# Tuning a nanobody against Cas2

The target was the archaeal CRISPR-associated endoribonuclease Cas2.

Target sequence: MYVIVAYDVSVERVNKVKSYLRTQLTWVQNSVFEGDLSKARQMELLDKLNKIIDPKSDAITIYSFPTKKSLSRLDLGVKKGDPEERVI

Starting nanobody, numbered sequentially along its chain: QVQLQESGGGLVQAGGSLRLSCAASGNTSSISLTGWYRQAPGKEREFVAGIIRQGVILYADSVKGRFTISRDNAKNTVYLQMNSLKPEDTAVYYCAVILLGSLTNINEADYWGQGTQVTVSS

Computed backbone of the complex, before any changes:
């Protein structure tokens, strides 16, 4: 199953979320990662992220697709803007 | 609760263009994705195009290169510019939203508009 993981996380916790997601998925742009994850791995990812985030102010949203082909035909059209996009 | 109002549907000849609008109201700060879906008679509703809060844009293969989705955050409105229309684009088009914190298949959504008819004649 192919997923897009988008997050809305406060500055105090965002670096931990980003660092974890970089070990699991491919960076697309600020606050967005993508990749192949089984349903079991999506649940593990959410369990890990829930230990990092504050559910009162933070959100993790996951969009699932049958395959990467369904997603790769879509233009991921946001490449402009934030200088942090070049972060290591 | 989010309310959605579509407009801009109609009858157009093949090769023509239409622009759909979706105005959102209510708890719009909870929206993660605003998207367009369509349903032709006797077929399942399918995802067409969407914008997520973080700015990622998604298109179905069948419309890529012909349709353009855009957003005006000041108006809480999302637009679908449909160019080079084909008879197979004939459907009811629905605006829909997926909320922050959802874990969902892209073909599902949390709130739906009433739909607007698009008919493309040969």
């Amino acid at each position: 199953m192919y997923v897009i993981v988008a997050y809305d996380v406060s500055v105090e916790r965002v670096n931990k979320v980003k660092s974890y997601l970089r070990t699991q998925l491919t960076w697309v742009q600020n606050s967005v990662f993508e990749g192949d994850l089984s349903k079991a791995r999506q649940m593990e990812l959410l369990d890990k992220l829930n230990k990092i985030i504050d559910p009162k102010s933070d959100a993790i949203t996951i969009y699932s697709f049958p395959t990467k082909k369904s997603l790769s035909r879509l233009d991921l059209g946001v490449k402009k803007g934030d200088p942090e996009e070049r972060v290591i | 609760q989010v309310q959605l109002q579509e407009s801009g549907g109609g009858l157009v000849q093949a090769g023509g263009s239409l622009r759909l609008s979706c105005a959102a109201s209510g708890n719009t700060s909870s929206i993660s994705l605003t998207g367009w879906y369509r349903q032709a008679p006797g077929k399942e509703r399918e995802f067409v195009a969407g914008i997520i809060r973080q700015g990622v844009i998604l298109y179905a293969d069948s419309v890529k290169g012909r349709f353009t989705i855009s957003r005006d955050n000041a108006k809480n409105t999302v637009y679908l510019q449909m160019n080079s229309l084909k008879p197979e684009d004939t459907a009811v088009y629905y605006c829909a939203v997926i909320l922050l914190g959802s874990l969902t298949n892209i073909n599902e959504a949390d709130y739906w508009g009433q739909g607007t008819q698009v008919t493309v004649s040969s």

All structures and binding changes described here were predicted by computation, not observed in an experiment.

## CDR1, CDR2 and the edge of CDR3

Let's talk about L33->I. It was predicted to hurt binding badly, so the starting design remained the incumbent, the best design so far. The binder's L33, in CDR1, had rested against the target's Y63, but with isoleucine there the nanobody could not be placed reliably on Cas2. The two side chains are equally large and both hydrophobic, which suggested that shape mattered here.

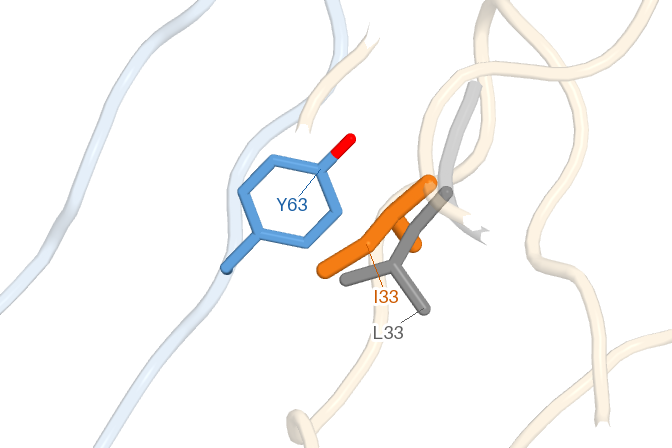
L33->I beside the target's Y63, with the old side chain in gray, the new one in orange and the target in blue. These views use one predicted model apiece and draw its polar contacts as dashes; only those that persist from model to model count as bonds in the text.

The L58->I/S102->R candidate looked like a better binder in the prediction, and it became the incumbent. In CDR2, L58 had touched the target's I4, while I58 also reached F65 and L71. In CDR3, R102 kept serine's main-chain hydrogen bond with the target's I62. The binder's K64 and L103 gained contacts with the target's S72 and L46, respectively, and its D61 left the target's R73. Fuller hydrophobic packing at position 58 was a plausible cause, but neither replacement was tested alone.

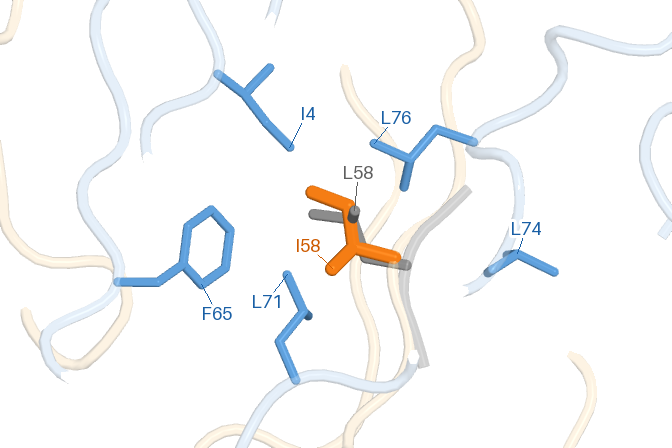
L58->I among the target's I4, F65, L71, L74 and L76.

With N105->Q, the binder was predicted to hold the target about as firmly as before, and the incumbent stayed. This CDR3 asparagine had only grazed the target's S64 and P66, and glutamine brushed M1 and S64 just as lightly. Lengthening an amide with so little contact apparently changed little.

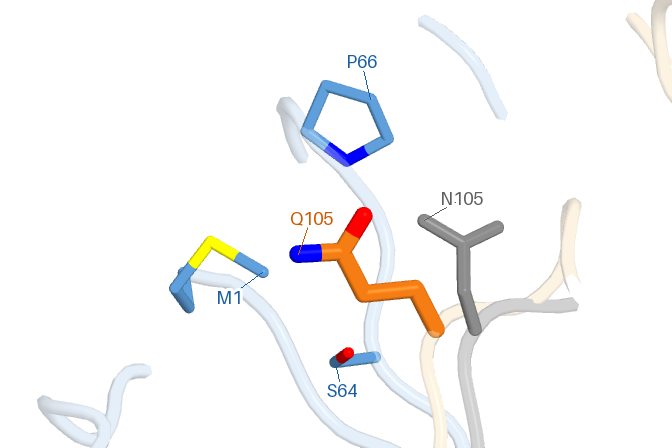
N105->Q near the target's M1, S64 and P66.

Next came S32->R/V56->L. The pair was predicted to weaken binding and was dropped. In CDR1, the hydrogen bond from S32 to the target's Y63 became a backbone bond from R32. In CDR2, V56 had lain against the target's Q29 and V32, whereas leucine met I4, Q29 and R73. The binder's Q54 and D61 gained contacts, but its I98 and I106 lost the target's Y63, and its L100 lost A59. The larger side chains may have unsettled CDR3, though the blame could not be divided between them.

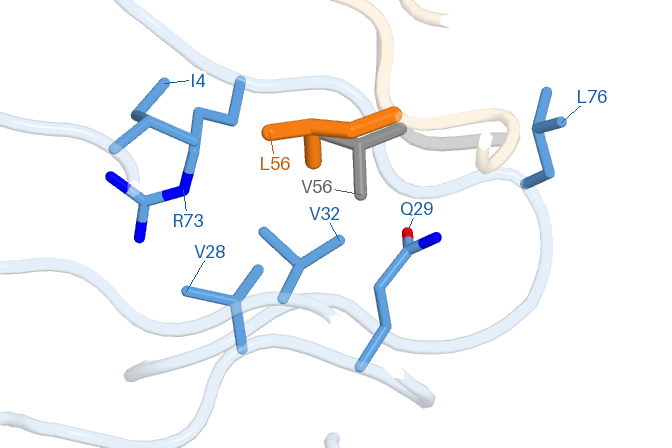
V56->L with the target's I4, V28, Q29, V32, R73 and L76.

The L33->Q candidate was modelled as a far worse binder than the incumbent. Where leucine had leaned on the target's Y63, glutamine left no dependable bound arrangement. A polar amide was probably a poor substitute for hydrocarbon against that aromatic ring.

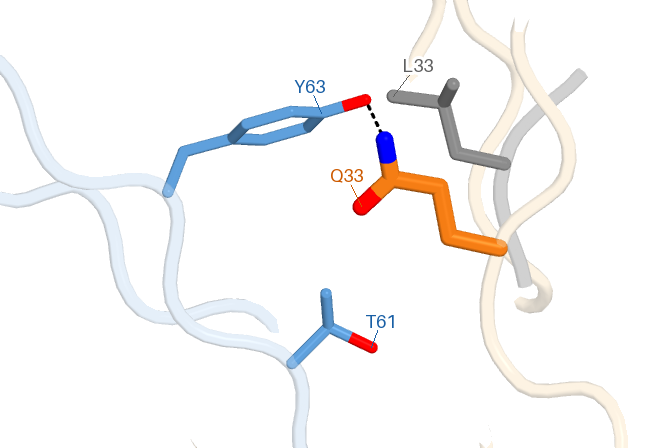
L33->Q beside the target's T61 and Y63.

## The loops around the target's T61

With G101->V, the binder was expected to hold the target far less firmly. The backbone hydrogen bond from this CDR3 position to the target's T61 survived. The binder's S32 and T104 made new contacts with the target's Y63, while its L103 lost L46. These modest shifts did not explain so large a drop. Glycine may have allowed a backbone shape or a close approach that valine could not comfortably match.

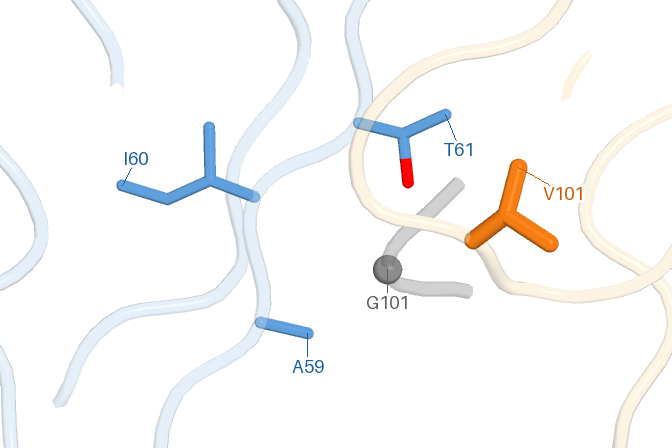
G101->V next to the target's A59, I60 and T61.

Consider S32->T. It sharply reduced predicted binding. The binder's serine had hydrogen-bonded to the target's Y63, and although threonine also carries a hydroxyl, no convincing complex emerged. Its extra methyl group, branching right beside the backbone, may have crowded this part of CDR1.

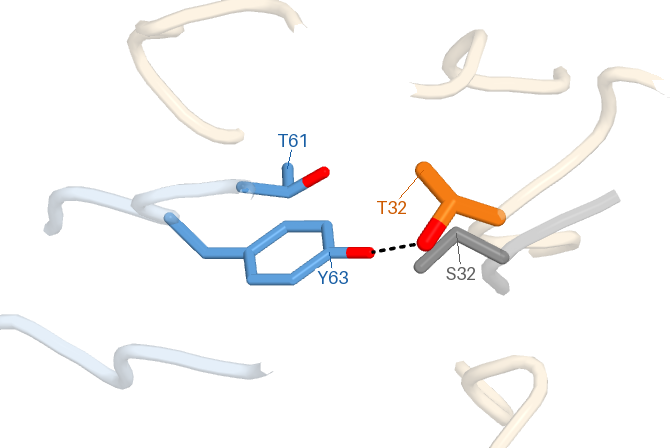
S32->T near the target's T61 and Y63.

The L99->I candidate looked like a worse binder in the calculation. Both side chains at this CDR3 position only skimmed the target's T61, but farther away the binder's I58 lost touch with the target's L71. Any effect was probably indirect, perhaps through the shape of the loop.

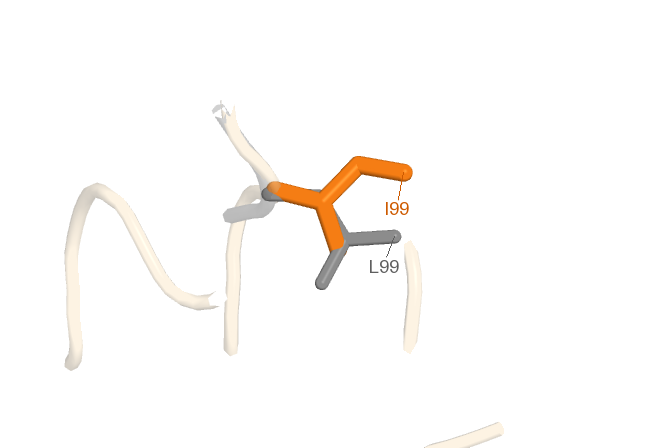
L99->I, with no target residue close enough to be drawn.

With G55->D/L99->Q, the binder's predicted hold loosened, and the incumbent again stayed. G55 in CDR2 had had no consistent partner, and aspartate came only into glancing contact with the target's K79, forming no salt bridge. Q99 brushed the target's T61 as leucine had. The contacts left the loss unexplained, and either replacement could have disturbed its own loop.

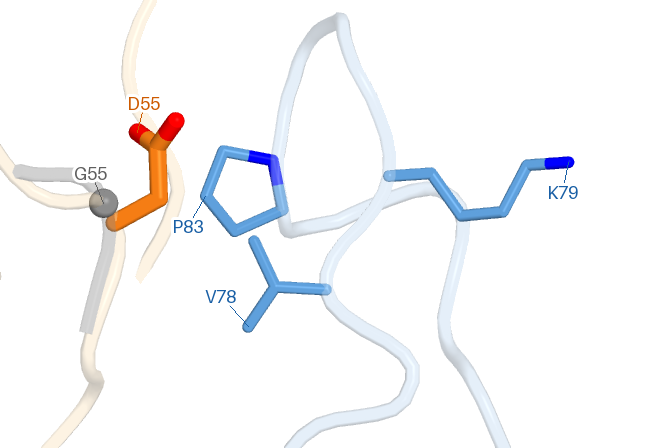
G55->D near the target's V78, K79 and P83.

## CDR2 and the surface around the target's V32

Let's turn to Q54->N/R102->Y. It was predicted to damage binding severely. In CDR2, Q54 had hydrogen-bonded to the backbone of the target's Y7, used its own backbone to bond with Q29, and rested on V32. The shorter asparagine merely grazed the target's N30, S31 and V32. Y102 kept the main-chain bond to the target's I62 and added packing against L46 and I53. Lost reach at position 54 seemed the likelier cause, although the pair did not isolate it.

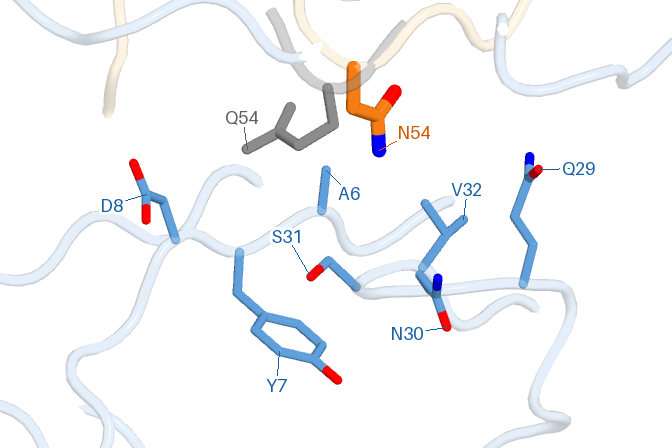
Q54->N among the target's A6 to D8 and Q29 to V32.

The I52->R/N105->R candidate came out as a far worse binder in the prediction, with no trustworthy placement on Cas2. I52 in CDR2 had sat against the target's Y63, while N105 had lain at the fringe, by the target's S64 and P66. Putting a long, charged side chain into the hydrophobic contact was the more suspect of the two changes.

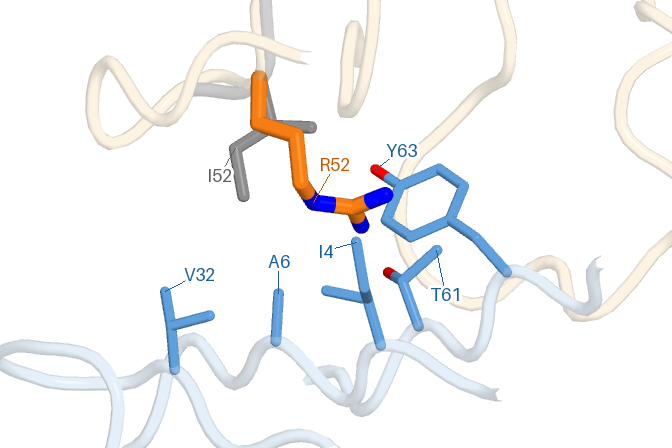
I52->R laid onto the earlier design's pose, with the target's I4, A6, V32, T61 and Y63.

With I52->K alone, the binder's computed grip was also far weaker. Isoleucine's contact with the target's Y63 again gave way to an uncertain complex. This time a positive residue at position 52 was enough by itself, probably because burying a charge without a partner is costly.

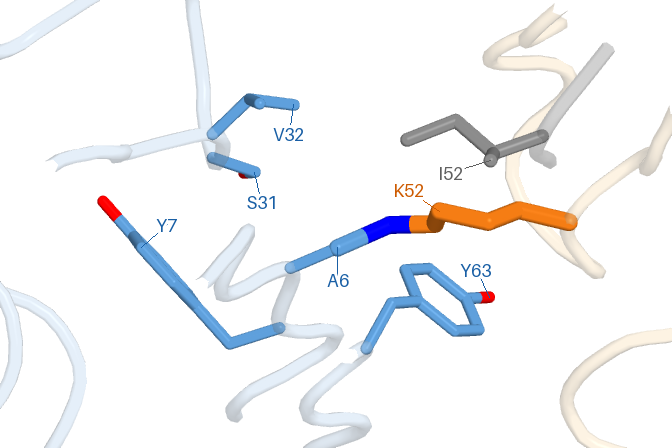
I52->K with the target's A6, Y7, S31, V32 and Y63.

Then came Q54->Y. It hurt predicted binding greatly, leaving the incumbent unchanged. Glutamine had tied CDR2 to the target's Y7, Q29 and V32, whereas the tyrosine candidate found no well-defined position on the target. A bulky, rigid ring presumably could not reproduce the fit and hydrogen bonding of a slender amide.

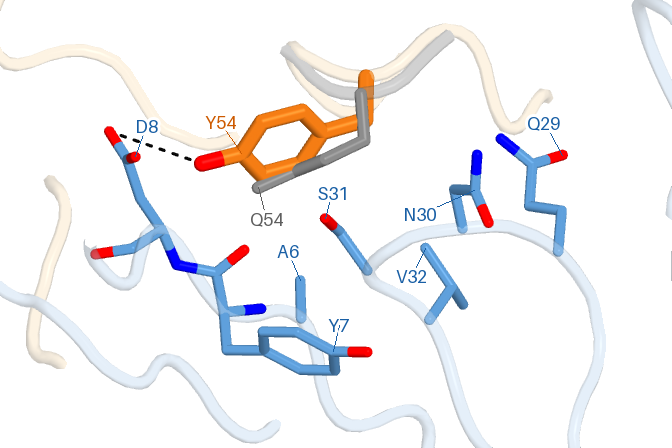
Q54->Y beside the target's A6 to D8 and Q29 to V32.

## The target's L46 helix and the neighbouring strands

The L100->S/L103->Y candidate looked neither better nor worse in predicted binding, and it was not kept. In CDR3, L100 had pressed against the target's A59, while serine only brushed A59 and T61. Y103 retained leucine's contacts with the target's L46 and I62 and added I60. A loss and a gain may have cancelled, or both positions may simply have been tolerant.

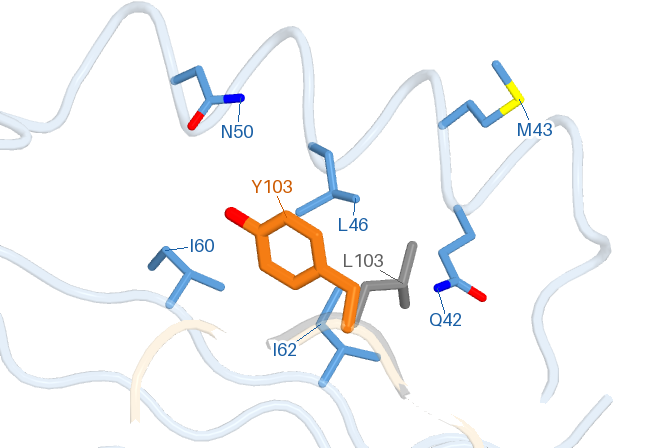
L103->Y among the target's Q42, M43, L46, N50, I60 and I62.

With L33->T, the binder was predicted to hold the target much less firmly. Leucine's contact with the target's Y63 was once more replaced by an unreliable placement. Taken with isoleucine and glutamine, the smaller threonine suggested that this CDR1 site needed both leucine's shape and its hydrophobic character.

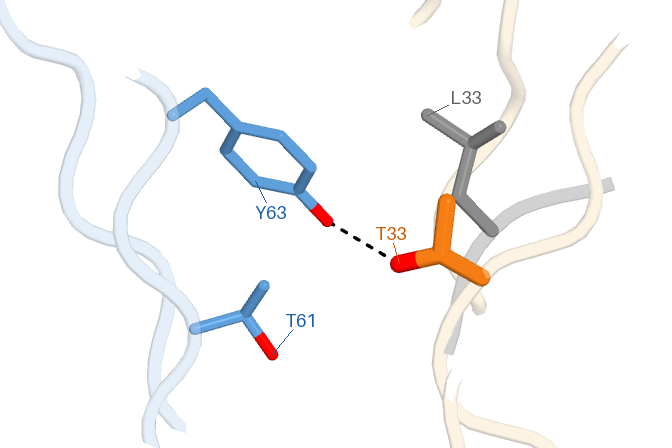
L33->T next to the target's T61 and Y63.

Let's look at S32->G. It was predicted to help binding, and this candidate became the incumbent. Serine's hydrogen bond to the target's Y63 gave way to one from the glycine backbone, while the binder's L100 lost its contact with the target's A59. The hydroxyl was evidently dispensable. Glycine may have let CDR1 settle more easily against the tyrosine, which would fit the earlier suspicion that threonine crowded the site.

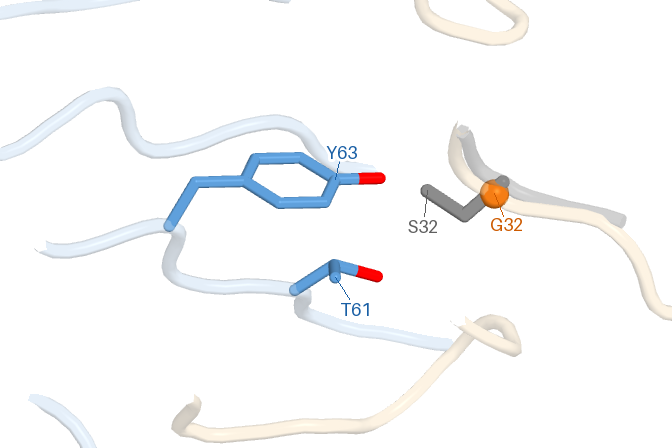
S32->G beside the target's T61 and Y63.

The Q54->L candidate was computed to be a far worse binder than the new incumbent. Leucine kept the backbone bond to the target's Q29 and lay against S31 and V32, but glutamine's hydrogen bonds to the target's Y7 backbone and D8 disappeared. A new backbone bond from the binder's N105 to the target's S64 did not compensate. Alongside asparagine and tyrosine, this pointed to a need for an amide at just the right distance.

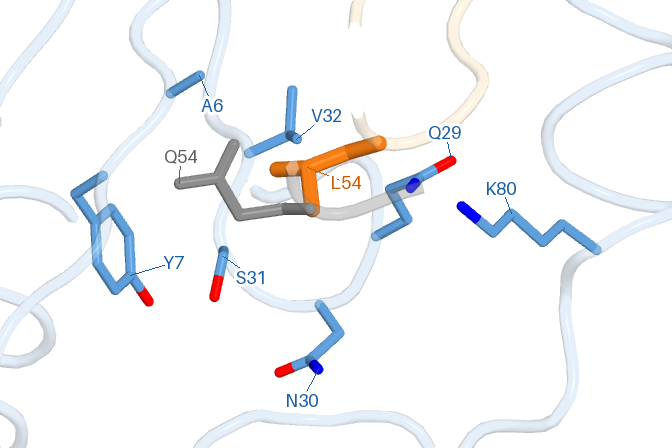
Q54->L with the target's A6, Y7, Q29 to V32 and K80.

With L103->N, the binder held the target more firmly in the prediction, and the replacement was carried forward. Leucine had touched the target's Q42, L46 and I62, and asparagine kept L46 and I62. The binder's I58 gained the target's I88, while its T104 lost a backbone hydrogen bond to S64 but kept its main-chain pairing. The contacts did not clearly explain the gain. A smaller, polar side chain may have suited this spot beside the helix.

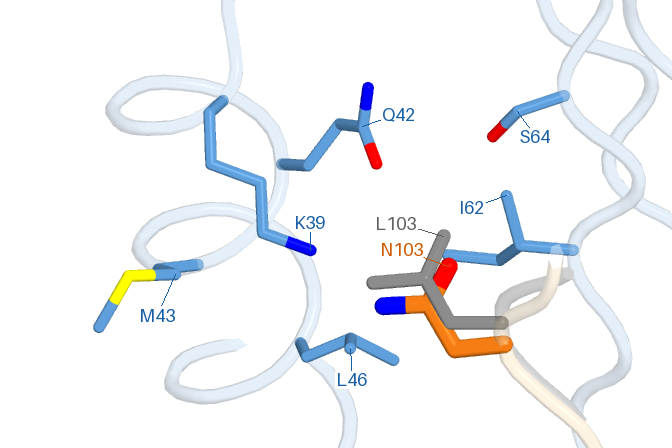
L103->N among the target's K39, Q42, M43, L46, I62 and S64.

Consider R102->K. It left predicted binding essentially unchanged, so arginine stayed. Lysine preserved both the positive charge and the main-chain bond with the target's I62. The binder's T104 and N105 gained backbone bonds to the target's S64, without evident benefit. Position 102 seemed to engage Cas2 mainly through its backbone.

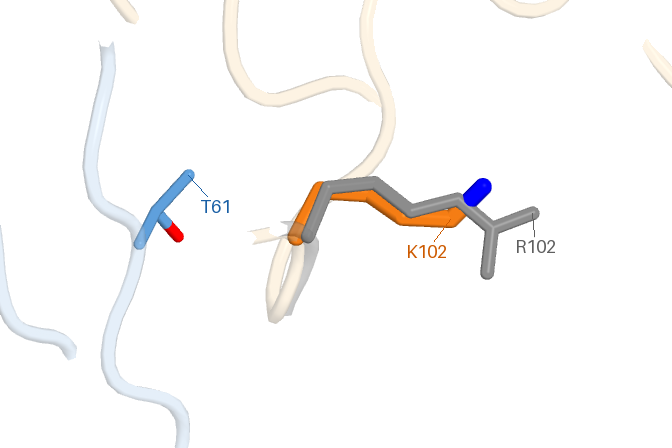
R102->K near the target's T61.

## The whole interface

The best design overall carried S32->G/L58->I/S102->R/L103->N. It was predicted to bind far better than the starting nanobody, and its interface was modelled with confidence.

Final sequence: QVQLQESGGGLVQAGGSLRLSCAASGNTSSIGLTGWYRQAPGKEREFVAGIIRQGVIIYADSVKGRFTISRDNAKNTVYLQMNSLKPEDTAVYYCAVILLGRNTNINEADYWGQGTQVTVSS

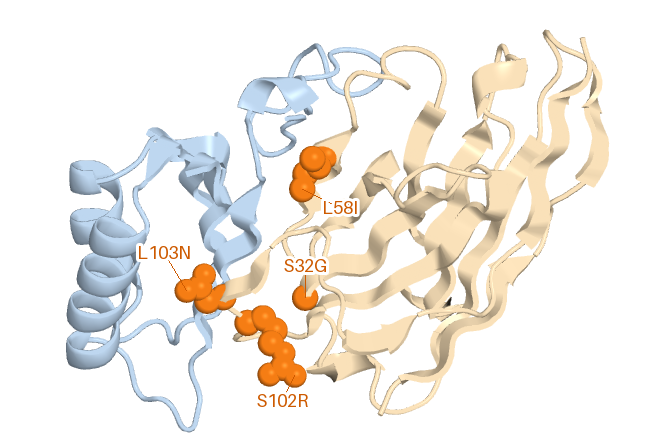
The final complex, with Cas2 in pale blue, the nanobody in pale orange and the side chains that differ from the start as orange spheres.

The predictions favored a close hydrophobic fit around the target's Y63, supplied by the binder's L33, I52, I98 and I106. Leucine at 33 and isoleucine at 52 outperformed every alternative tried, and glycine did best at 32. In CDR2, they favored glutamine at 54, reaching the target's Y7 backbone and D8, next to a salt bridge from the binder's R53 to that same aspartate. The binder's I58, adopted together with R102, met a hydrophobic patch formed by the target's I4, F65 and I88.

In CDR3, the favored arrangement relied on the backbone, with G101, R102, T104 and I106 hydrogen-bonding along the target's strand from T61 to S64. Glycine was preferred at 101 and asparagine at 103, while 102 accepted arginine or lysine and 105 accepted either amide.

The predictions argued against a positive charge at binder position 52, branching next to the backbone at 32, 33, 99 or 101, and a shorter, aromatic or nonpolar side chain at 54. Extra contacts alone did not reliably improve predicted binding. The favored designs preserved the fit around the target's Y63, the reach of the binder's Q54 and the backbone pairing of CDR3.